# Designing a minibinder against PTS sugar transporter subunit IIA

The target is PTS sugar transporter subunit IIA from Bacillota.

Target sequence: IAIVVPFVLTVMFGKKRLAPEDLYRKDIYREENPENEIDGELAVEGGLDFVAPMTGRVLDLSDVEDKVFSDRLMGDGFAIELTESDVVSPVDGIVAMTYPSKHAFGLRADSGEEILIHIGMDTVELDGKGFESFVEANQRVKKGDLLCKVDLDYVKNQGKSLVSPVIFTSGEKVKLLNKETVKENEKIIEVEG

Starting binder: MTIEELKEVVEELRRRGYRILLIEIVRDPDDPDLLIVTIYFRRPGEDPRHIPRATYYRPADDQ

The two are predicted to dock like this:
Amino acid sequence: IAIVVPFVLTVMFGKKRLAPEDLYRKDIYREENPENEIDGELAVEGGLDFVAPMTGRVLDLSDVEDKVFSDRLMGDGFAIELTESDVVSPVDGIVAMTYPSKHAFGLRADSGEEILIHIGMDTVELDGKGFESFVEANQRVKKGDLLCKVDLDYVKNQGKSLVSPVIFTSGEKVKLLNKETVKENEKIIEVEG
Amino acid sequence: MTIEELKEVVEELRRRGYRILLIEIVRDPDDPDLLIVTIYFRRPGEDPRHIPRATYYRPADDQ
């Protein structure tokens, strides 16, 4: 399967301001998840059990130098400036989506939250170089399972930041514990409202 | 594309029931005056084997 330049699937927007060329479409095939759990609308009891997916320095999402993240267009969250190569699952759940550049992972927690882990900034431009994935879409994972190994030196040598947003794309609000740094598998957010 | 225009697109997708999964903006490597914006989204319960995305090109100075 060839990886192609970004694809446009036209969803008819009632107020398009962009040029007609913004209707370009080319599907980039991804491993797709069956919607069977969502279709059932069954909540998983027990609440969110969440650990840090990365080791590094903790940042408020507002301090990320990318307005898509800092303005919370995709949801609330935090960031970790990665200092060690391993990126692990923060939850028990399913890998809902992987990306061709291996820089990001979408997860669905058993408790119902949907989480995006985006490794580094502008790292989609590396086309997968510097990233080794250990999971596929639709794969079940447990908290702490390895998702990806990152070549930190390579990413830095390409001029990319290792600040890595973690976003609750299902809309939950996130409150960070008062920590300056964190190790993978440590607690990092408050789990109760 | 301006951040305000992107917000409008995101709001419209959400109004239609879509969940935003990822937004990437990169400069076109073949034309530095153009941006490529890719929005990955889905609607829960619809076409579980299809993950649609919207991608378009804009002049970089329209931001």
């Amino acid at each position: 399967i060839a990886i192609v330049v970004p694809f446009v699937l036209t969803v008819m927007f009632g107020k398009k301001r962009l040029a007609p060329e913004d209707l370009y479409r080319k599907d980039i095939y991804r491993e797709e998840n069956p919607e069977n759990e969502i279709d059932g609308e069954l909540a998983v009891e027990g609440g969110l059990d969440f650990v840090a997916p990365m080791t590094g320095r903790v940042l408020d999402l507002s301090d990320v130098e990318d307005k898509v993240f800092s303005d919370r267009l995709m949801g609330d969250g935090f960031a970790i400036e990665l200092t060690e190569s391993d990126v692990v699952s923060p939850v028990d759940g399913i890998v809902a989506m992987t990306y061709p550049s291996k820089h990001a992972f979408g997860l669905r927690a058993d408790s119902g939250e949907e989480i995006l882990i985006h490794i580094g900034m502008d790292t989609v431009e590396l086309d997968g170089k510097g990233f080794e994935s250990f999971v596929e879409a639709n794969q079940r994972v447990k908290k702490g399972d390895l998702l990806c190994k990152v070549d930190l030196d390579y990413v830095k040598n390409q001029g990319k930041s290792l600040v890595s947003p973690v976003i609750f794309t299902s809309g939950e609000k996130v409150k960070l514990l008062n920590k300056e740094t964190v190790k993978e598998n440590e607690k990092i957010i408050e789990v109760e409202g | 594309m301006t951040i305000e225009e992107l917000k409008e697109v995101v709001e419209e997708l959400r109004r239609r029931g879509y969940r935003i999964l990822l937004i990437e903006i990169v400069r076109d490597p073949d034309d530095p005056d153009l941006l490529i914006v890719t929005i990955y989204f889905r609607r829960p319960g619809e076409d579980p084997r299809h993950i649609p995305r919207a991608t378009y090109y804009r002049p970089a100075d329209d931001q």

Nothing here is measured in a laboratory: all structures and outcomes are computed predictions.

## The binder's strands and the target's Met97 surface

Design 1 alters the starting binder, the initial parent. Binder Tyr40, in strand 2, rests on target Met97 and Tyr99; loop residues Tyr18 and Pro48 make no steady contact. Can Y18W/Y40R/P48I be regarded as beneficial for engaging the target?

Result: No, it is predicted to be highly detrimental, and no reliable pose emerges. Putting a charge in place of a ring that covers greasy side chains is a plausible cause, though not isolated.

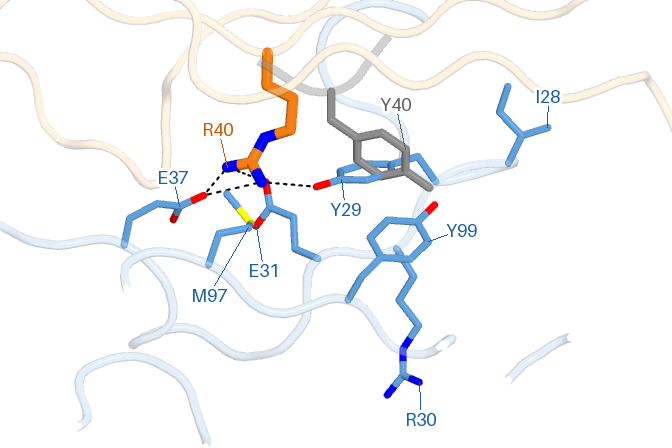
Y40R near target Met97 and Tyr99, with the old side chain gray, the new one orange and target residues blue. Each close-up shows one of several predicted models, with close polar atoms joined by dashes; the discussion ignores those that don't recur across predictions.

In design 2, binder Ile23, in strand 1, starts against target Val68, Leu73 and Met74. Pro48 is free, and Thr55 in strand 3 grazes target Tyr24. Is I23V/P48D/T55L likely to make the binder stickier?

Result: No, it is predicted to be less sticky. Asp48 pairs with target Arg108, but Val23 reaches only Met74, and binder Ile51 leaves target Met97. The shorter valine probably underfills its hydrophobic patch.

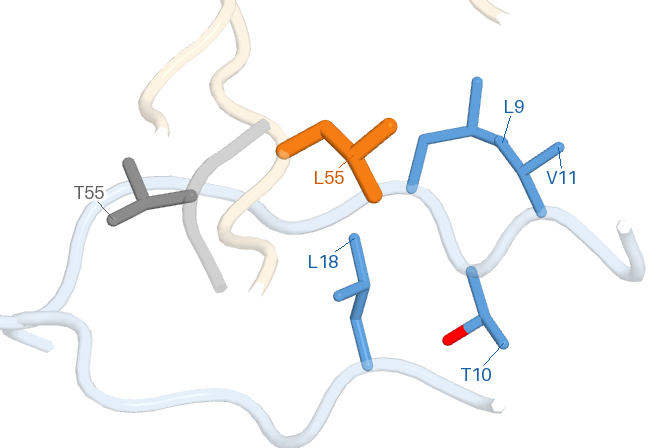
T55L near target Leu9, Thr10 and Val11, with the old binder laid onto the new pose.

Design 3 changes binder Glu5 and Leu13 in the helix and Arg58 in a loop, none with a steady target contact. How would binding shift with E5R/L13M/R58S?

Result: Predicted binding stays about the same. The pose moves, but the replacements also lie clear of the target, which may explain the tolerance.

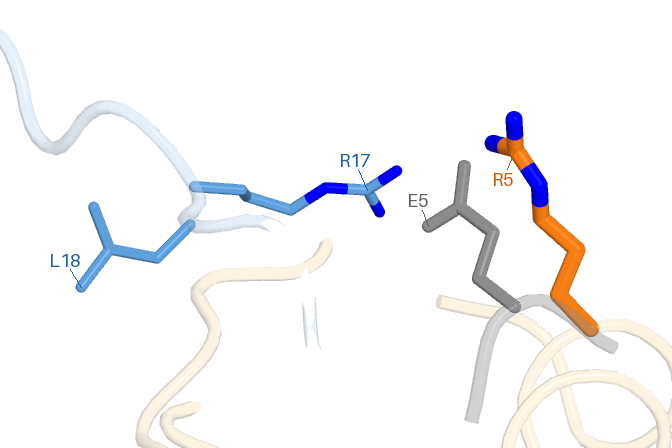
E5R with target Arg17 and Leu18.

In design 4, binder Ile20 in strand 1 brushes target Met74 and Thr169, Arg53 in strand 3 brushes target Ile28, and helical Arg16 is free. Is the effect of R16F/I20L/R53Y on affinity positive, negative or null?

Result: Negative, by prediction. Leu20 settles on Met74, while neither new ring finds a partner. Binder Ile23 loses target Leu73 and Tyr40 loses target Met97, so disturbed hydrophobic packing may be responsible.

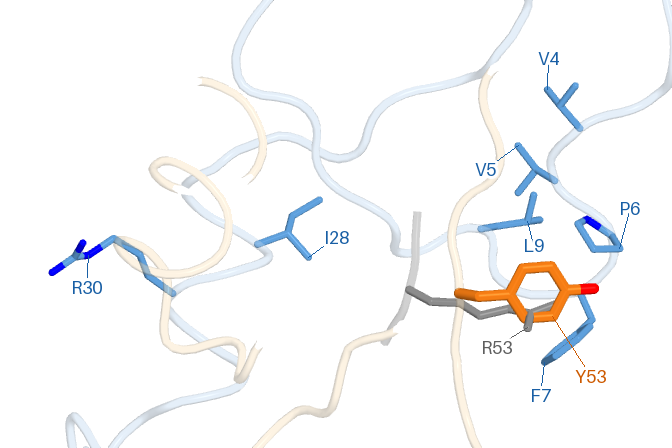
R53Y with target Phe7, Ile28 and Arg30.

For design 5, binder loop residue His50, Arg53 and Thr55 only skim target Asp27, Ile28 and Tyr24, respectively. Can H50P/R53D/T55L be considered beneficial?

Result: No, it is predicted to be inconsequential. Pro50 meets target Ala137, Leu55 meets target Leu23, and Asp53 is free. Binder Pro52 takes over target Met97 from Ile51, suggesting an even trade.

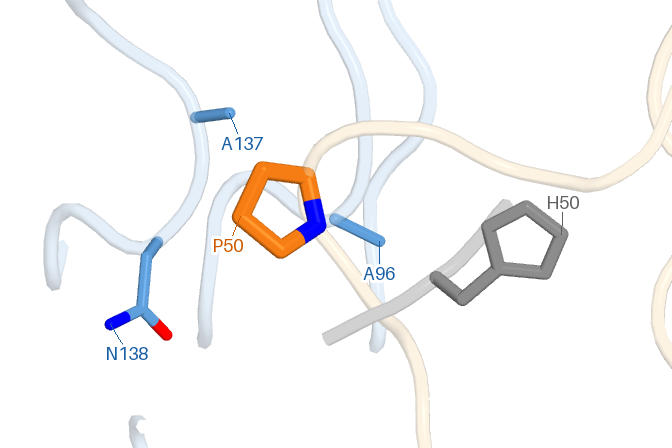
H50P near target Ala96, Ala137 and Asn138, with the old binder laid onto the new pose.

## The target's histidines and the binder's periphery

In design 6, binder Glu24 in strand 1 begins hydrogen-bonded to target His103 and His118 and against Val124. Loop residues Tyr18 and Pro44 lack steady contacts. Is Y18E/E24F/P44A likely to make the binder stickier?

Result: No, it is predicted to be far less sticky, with no dependable pose. Phenylalanine cannot make those hydrogen bonds and may be too bulky, although the loop mutations could contribute.

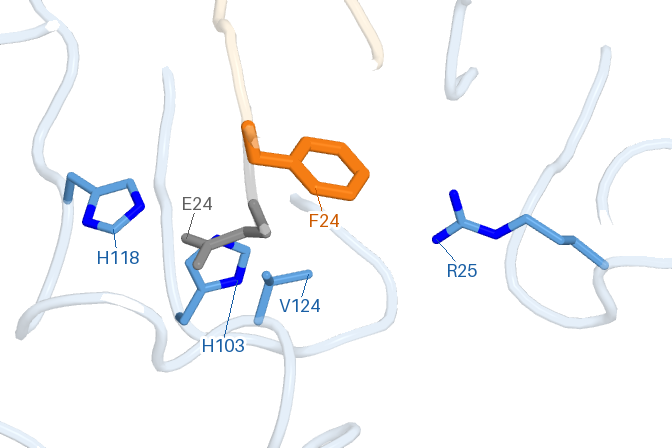
E24F with target His103, His118 and Val124.

Design 7 also replaces Glu24, along with Arg53 and helical Ile3, which lies on target Lys67 and Leu73. How would binding shift with I3Y/E24I/R53Q?

Result: It would probably not shift. Tyr3 hydrogen-bonds to target Asp71 and the Lys67 backbone, Ile24 lies on target Tyr99 and Val124, and Gln53 meets target Arg25. The histidine bonds are thus dispensable in this combination, perhaps because the new contacts compensate.

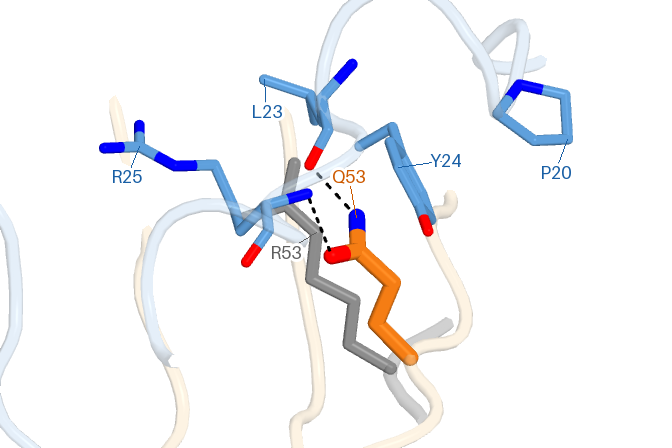
R53Q near target Tyr24 and Arg25, with the old binder laid onto the new pose.

Design 8 changes binder Arg15 in the helix and Arg49 and Arg58 in loops, all without steady contacts. Is the effect of R15H/R49K/R58Y on affinity positive, negative or null?

Result: Null, as modelled. His15 is free, while Lys49 and Tyr58 merely graze target Asn138 and Leu9, apparently too lightly to matter.

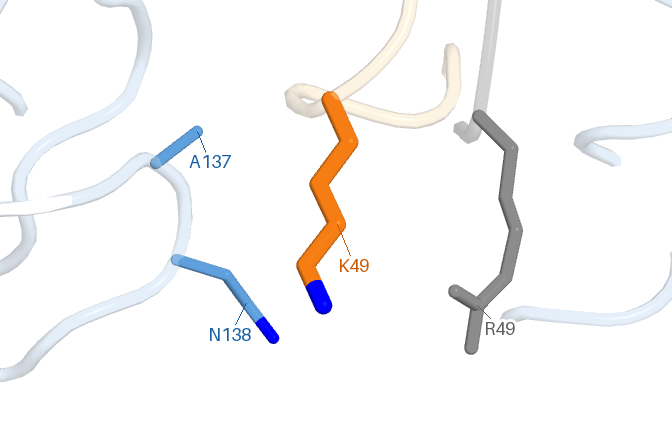
R49K near target Ala137 and Asn138, with the old binder laid onto the new pose.

Design 9 replaces binder Leu13 and Arg16 in the helix and Gly45 in a loop, likewise clear of the target. Can L13E/R16Y/G45A be regarded as beneficial?

Result: No, it is predicted to be detrimental. The pose moves, but none of the new residues engages the target, so contacts do not explain the decline.

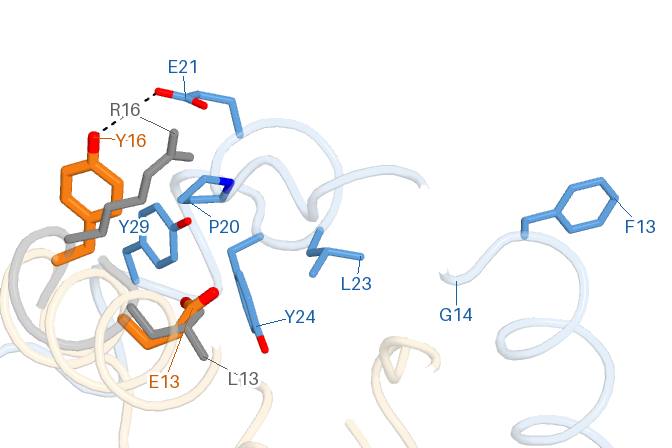
R16Y and L13E with target Phe13, Leu23 and Tyr24.

In design 10, binder Ile51 in strand 3 starts on target Met97, while Tyr18 and Pro44 are free. Is Y18V/P44Y/I51L likely to make the binder stickier?

Result: No, predicted binding is about unchanged. Leu51 keeps the Met97 contact, as suits a similarly sized hydrophobic residue. Val18 is free and Tyr44 only brushes target Ile38.

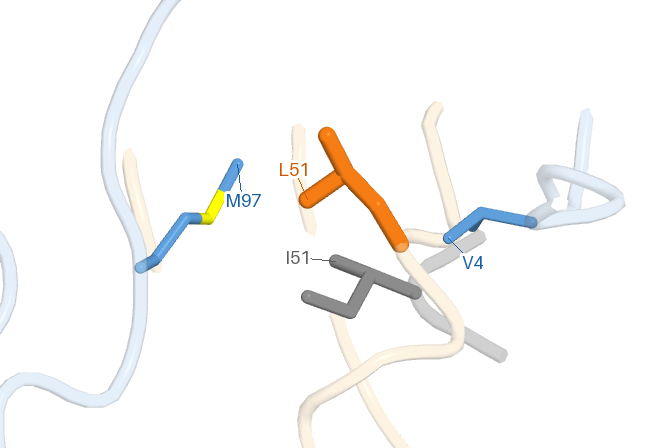
I51L near target Val4 and Met97, with the old binder laid onto the new pose.

## Strand 1 and the target's hydrophobic patches

For design 11, binder Leu21 in strand 1 touches target Met97; helical Glu12 and Leu13 have no steady partner. How would binding shift with E12K/L13Y/L21Q?

Result: It would likely weaken greatly, and the model finds no convincing pose. Polar glutamine may suit this spot poorly, but design 3 loses the same contact harmlessly, so effects on the binder's own fold are also possible.

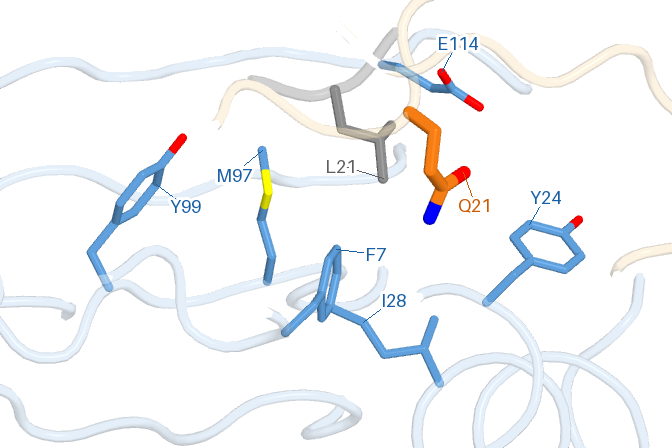
L21Q with target Met97, Tyr99 and Glu114.

Design 12 changes binder Ile23, on target Val68, Leu73 and Met74, and Ile20, at the edge of Met74. It also replaces Phe41 in strand 2, which has no steady target contact. Is the effect of I20T/I23E/F41M on affinity positive, negative or null?

Result: Strongly negative in the prediction, with no trustworthy pose. Burying a carboxylate among hydrophobic residues is costly, making Glu23 a reasonable suspect among the three.

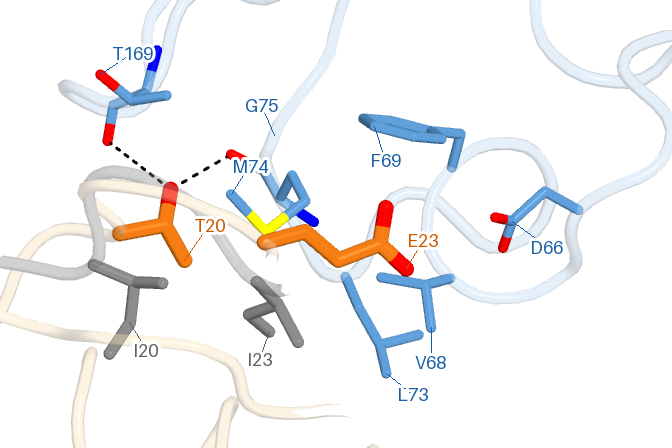
I23E and I20T with target Val68, Leu73, Met74 and Thr169.

Design 13 replaces the same Ile23, plus binder Ala54 and Tyr56, both free in strand 3. Can I23L/A54L/Y56K be considered beneficial?

Result: No, it is predicted to be detrimental. Binder Leu23 keeps Val68 and Met74 but misses Leu73, and Ile51 leaves target Met97. Leu54 meets the target's own Leu23, and Lys56 is free. Considering valine and glutamate too, this patch seems to prefer isoleucine's shape as well as its greasiness.

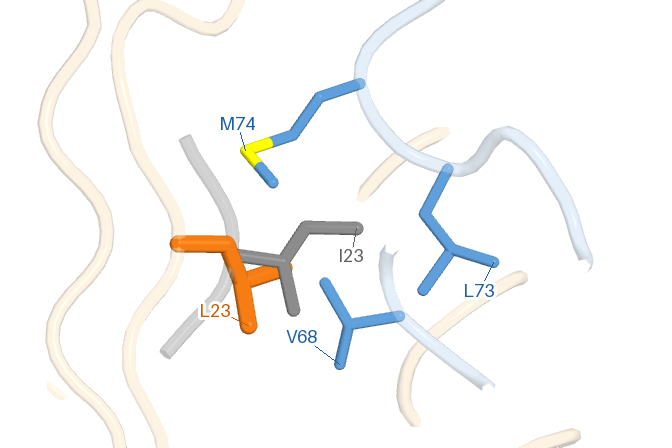
I23L with target Val68, Leu73 and Met74.

## The helix tip, the loop and strand 3

In design 14, binder Ile3 starts on target Lys67 and Leu73, while Tyr18 and Arg49 are free. Is I3Y/Y18G/R49K likely to make the binder stickier?

Result: Yes, it is predicted to be stickier, and it becomes the parent. Tyr3 lies against target Lys67 and Asp71, hydrogen-bonding to the former's backbone and to Asp71. Binder Val10 gains Leu73, while Lys7 loses its Asp71 salt bridge. Gly18 is free, and Lys49 skims target Glu31, Asn33 and Pro34. Tyrosine's ring and hydroxyl suit this polar rim, but I3Y and R49K each appear in an earlier neutral design, so credit belongs to the combination.

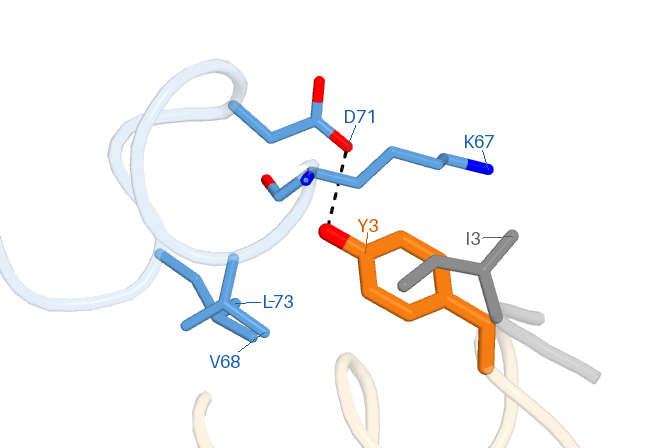
I3Y with target Lys67, Val68, Asp71 and Leu73.

Design 15 builds on this parent, where binder Val26 in strand 1 touches target Glu125, Pro48 touches target Ile38, and Pro52 in strand 3 touches target Tyr29. How would binding shift with V26A/P48F/P52R?

Result: It would probably strengthen, and these mutations are carried forward. Phe48 spreads over target Leu42, Ala96 and Arg108, and Arg52 forms a salt bridge with target Glu31. Ala26 only grazes target Val124 and Glu125, while binder Arg27 gains a backbone hydrogen bond to Glu125. Broader packing and complementary charge may both help.

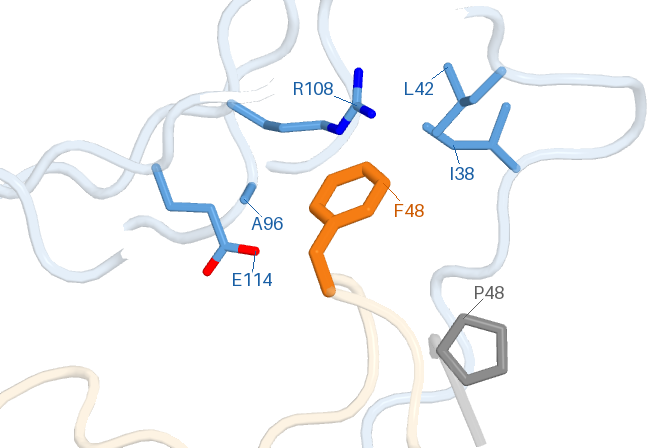
P48F near target Leu42, Ala96 and Arg108, with the old binder laid onto the new pose.

For design 16, the parent's Glu24 bonds to target His103 and His118, its loop residue Arg43 pairs with target Glu31, and Ile51 lies on target Met97. Is the effect of E24Q/R43F/I51V on affinity positive, negative or null?

Result: Strongly negative, as computed, with a different pose. Gln24 bonds to target Tyr99 instead, Phe43 has no partner, and Val51 moves to target Tyr24. Giving up the histidine bonds and the salt bridge together may remove too much of what orients the binder.

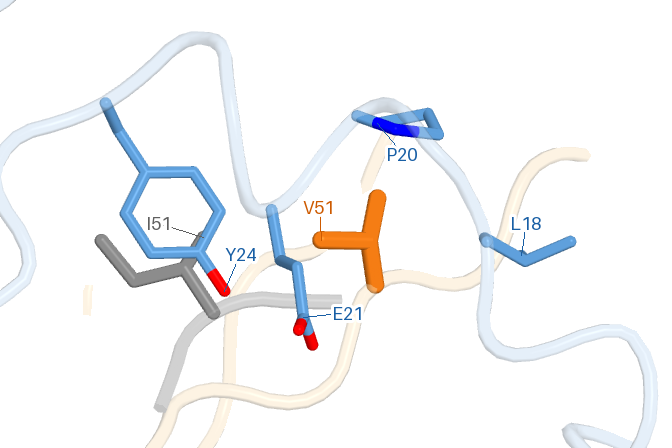
I51V near target Leu18 and Tyr24, with the old binder laid onto the new pose.

Design 17 changes strand 3, where the parent's Ile51 touches target Met97, Arg53 pairs with target Glu32, and Thr55 brushes target Tyr29. Can I51T/R53I/T55V be regarded as beneficial?

Result: Yes, it is predicted to be beneficial and is kept. Thr51 rests on Tyr29, Ile53 grazes target Val8, and Val55 is free. Binder Val9 gains target Val8 and Arg27 packs against target Glu125, while Phe48 leaves Ala96 and Arg108. These mixed exchanges do not clearly explain the gain.

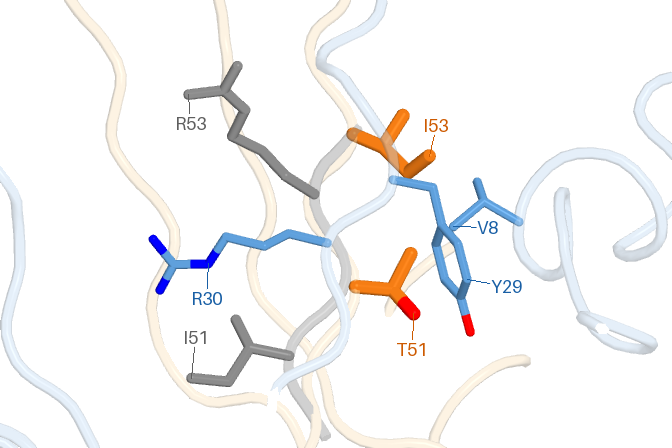
R53I and I51T near target Val8, Tyr29 and Arg30, with the old binder laid onto the new pose.

## What the target wants

Design 17 is the best overall, carrying I3Y/Y18G/V26A/P48F/R49K/I51T/P52R/R53I/T55V. Its interface is confidently modelled, and its predicted binding is far better than the starting binder's.

Final binder: MTYEELKEVVEELRRRGGRILLIEIARDPDDPDLLIVTIYFRRPGEDFKHTRIAVYYRPADDQ

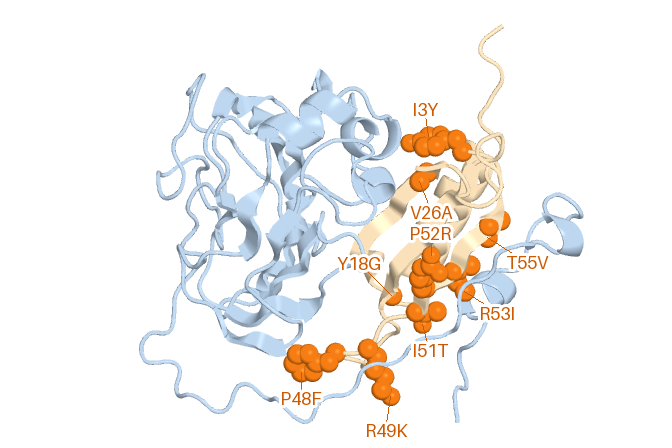
The final complex, with the target pale blue, the binder pale orange and side chains that differ from the start as orange spheres.

The predictions favor hydrophobic cover for target Val68, Leu73 and Met74, centered on binder Ile23 and supported by Leu6, Val10 and Ile20. They also favor binder Leu22 against target Tyr99 and Leu116, and aromatic Tyr40 over target Met97 and Tyr99.

Around these patches, the favored design has complementary polar groups. Binder Tyr3 bonds to target Lys67 and Asp71, Arg14 to the target's Leu73 backbone, and Glu24 to target His103 and His118. Binder arginines meet target glutamates: Arg19 and Arg42 at Glu114, Arg27 at Glu125, and Arg43 at Glu31. Strand 3 accepts more varied side chains.

The predictions argue against shortening or reshaping Ile23, putting charged or polar residues at binder positions 21, 23 or 40, and removing Glu24's hydrogen bonds without compensation. Because every mutation comes in a group, these preferences remain inferences.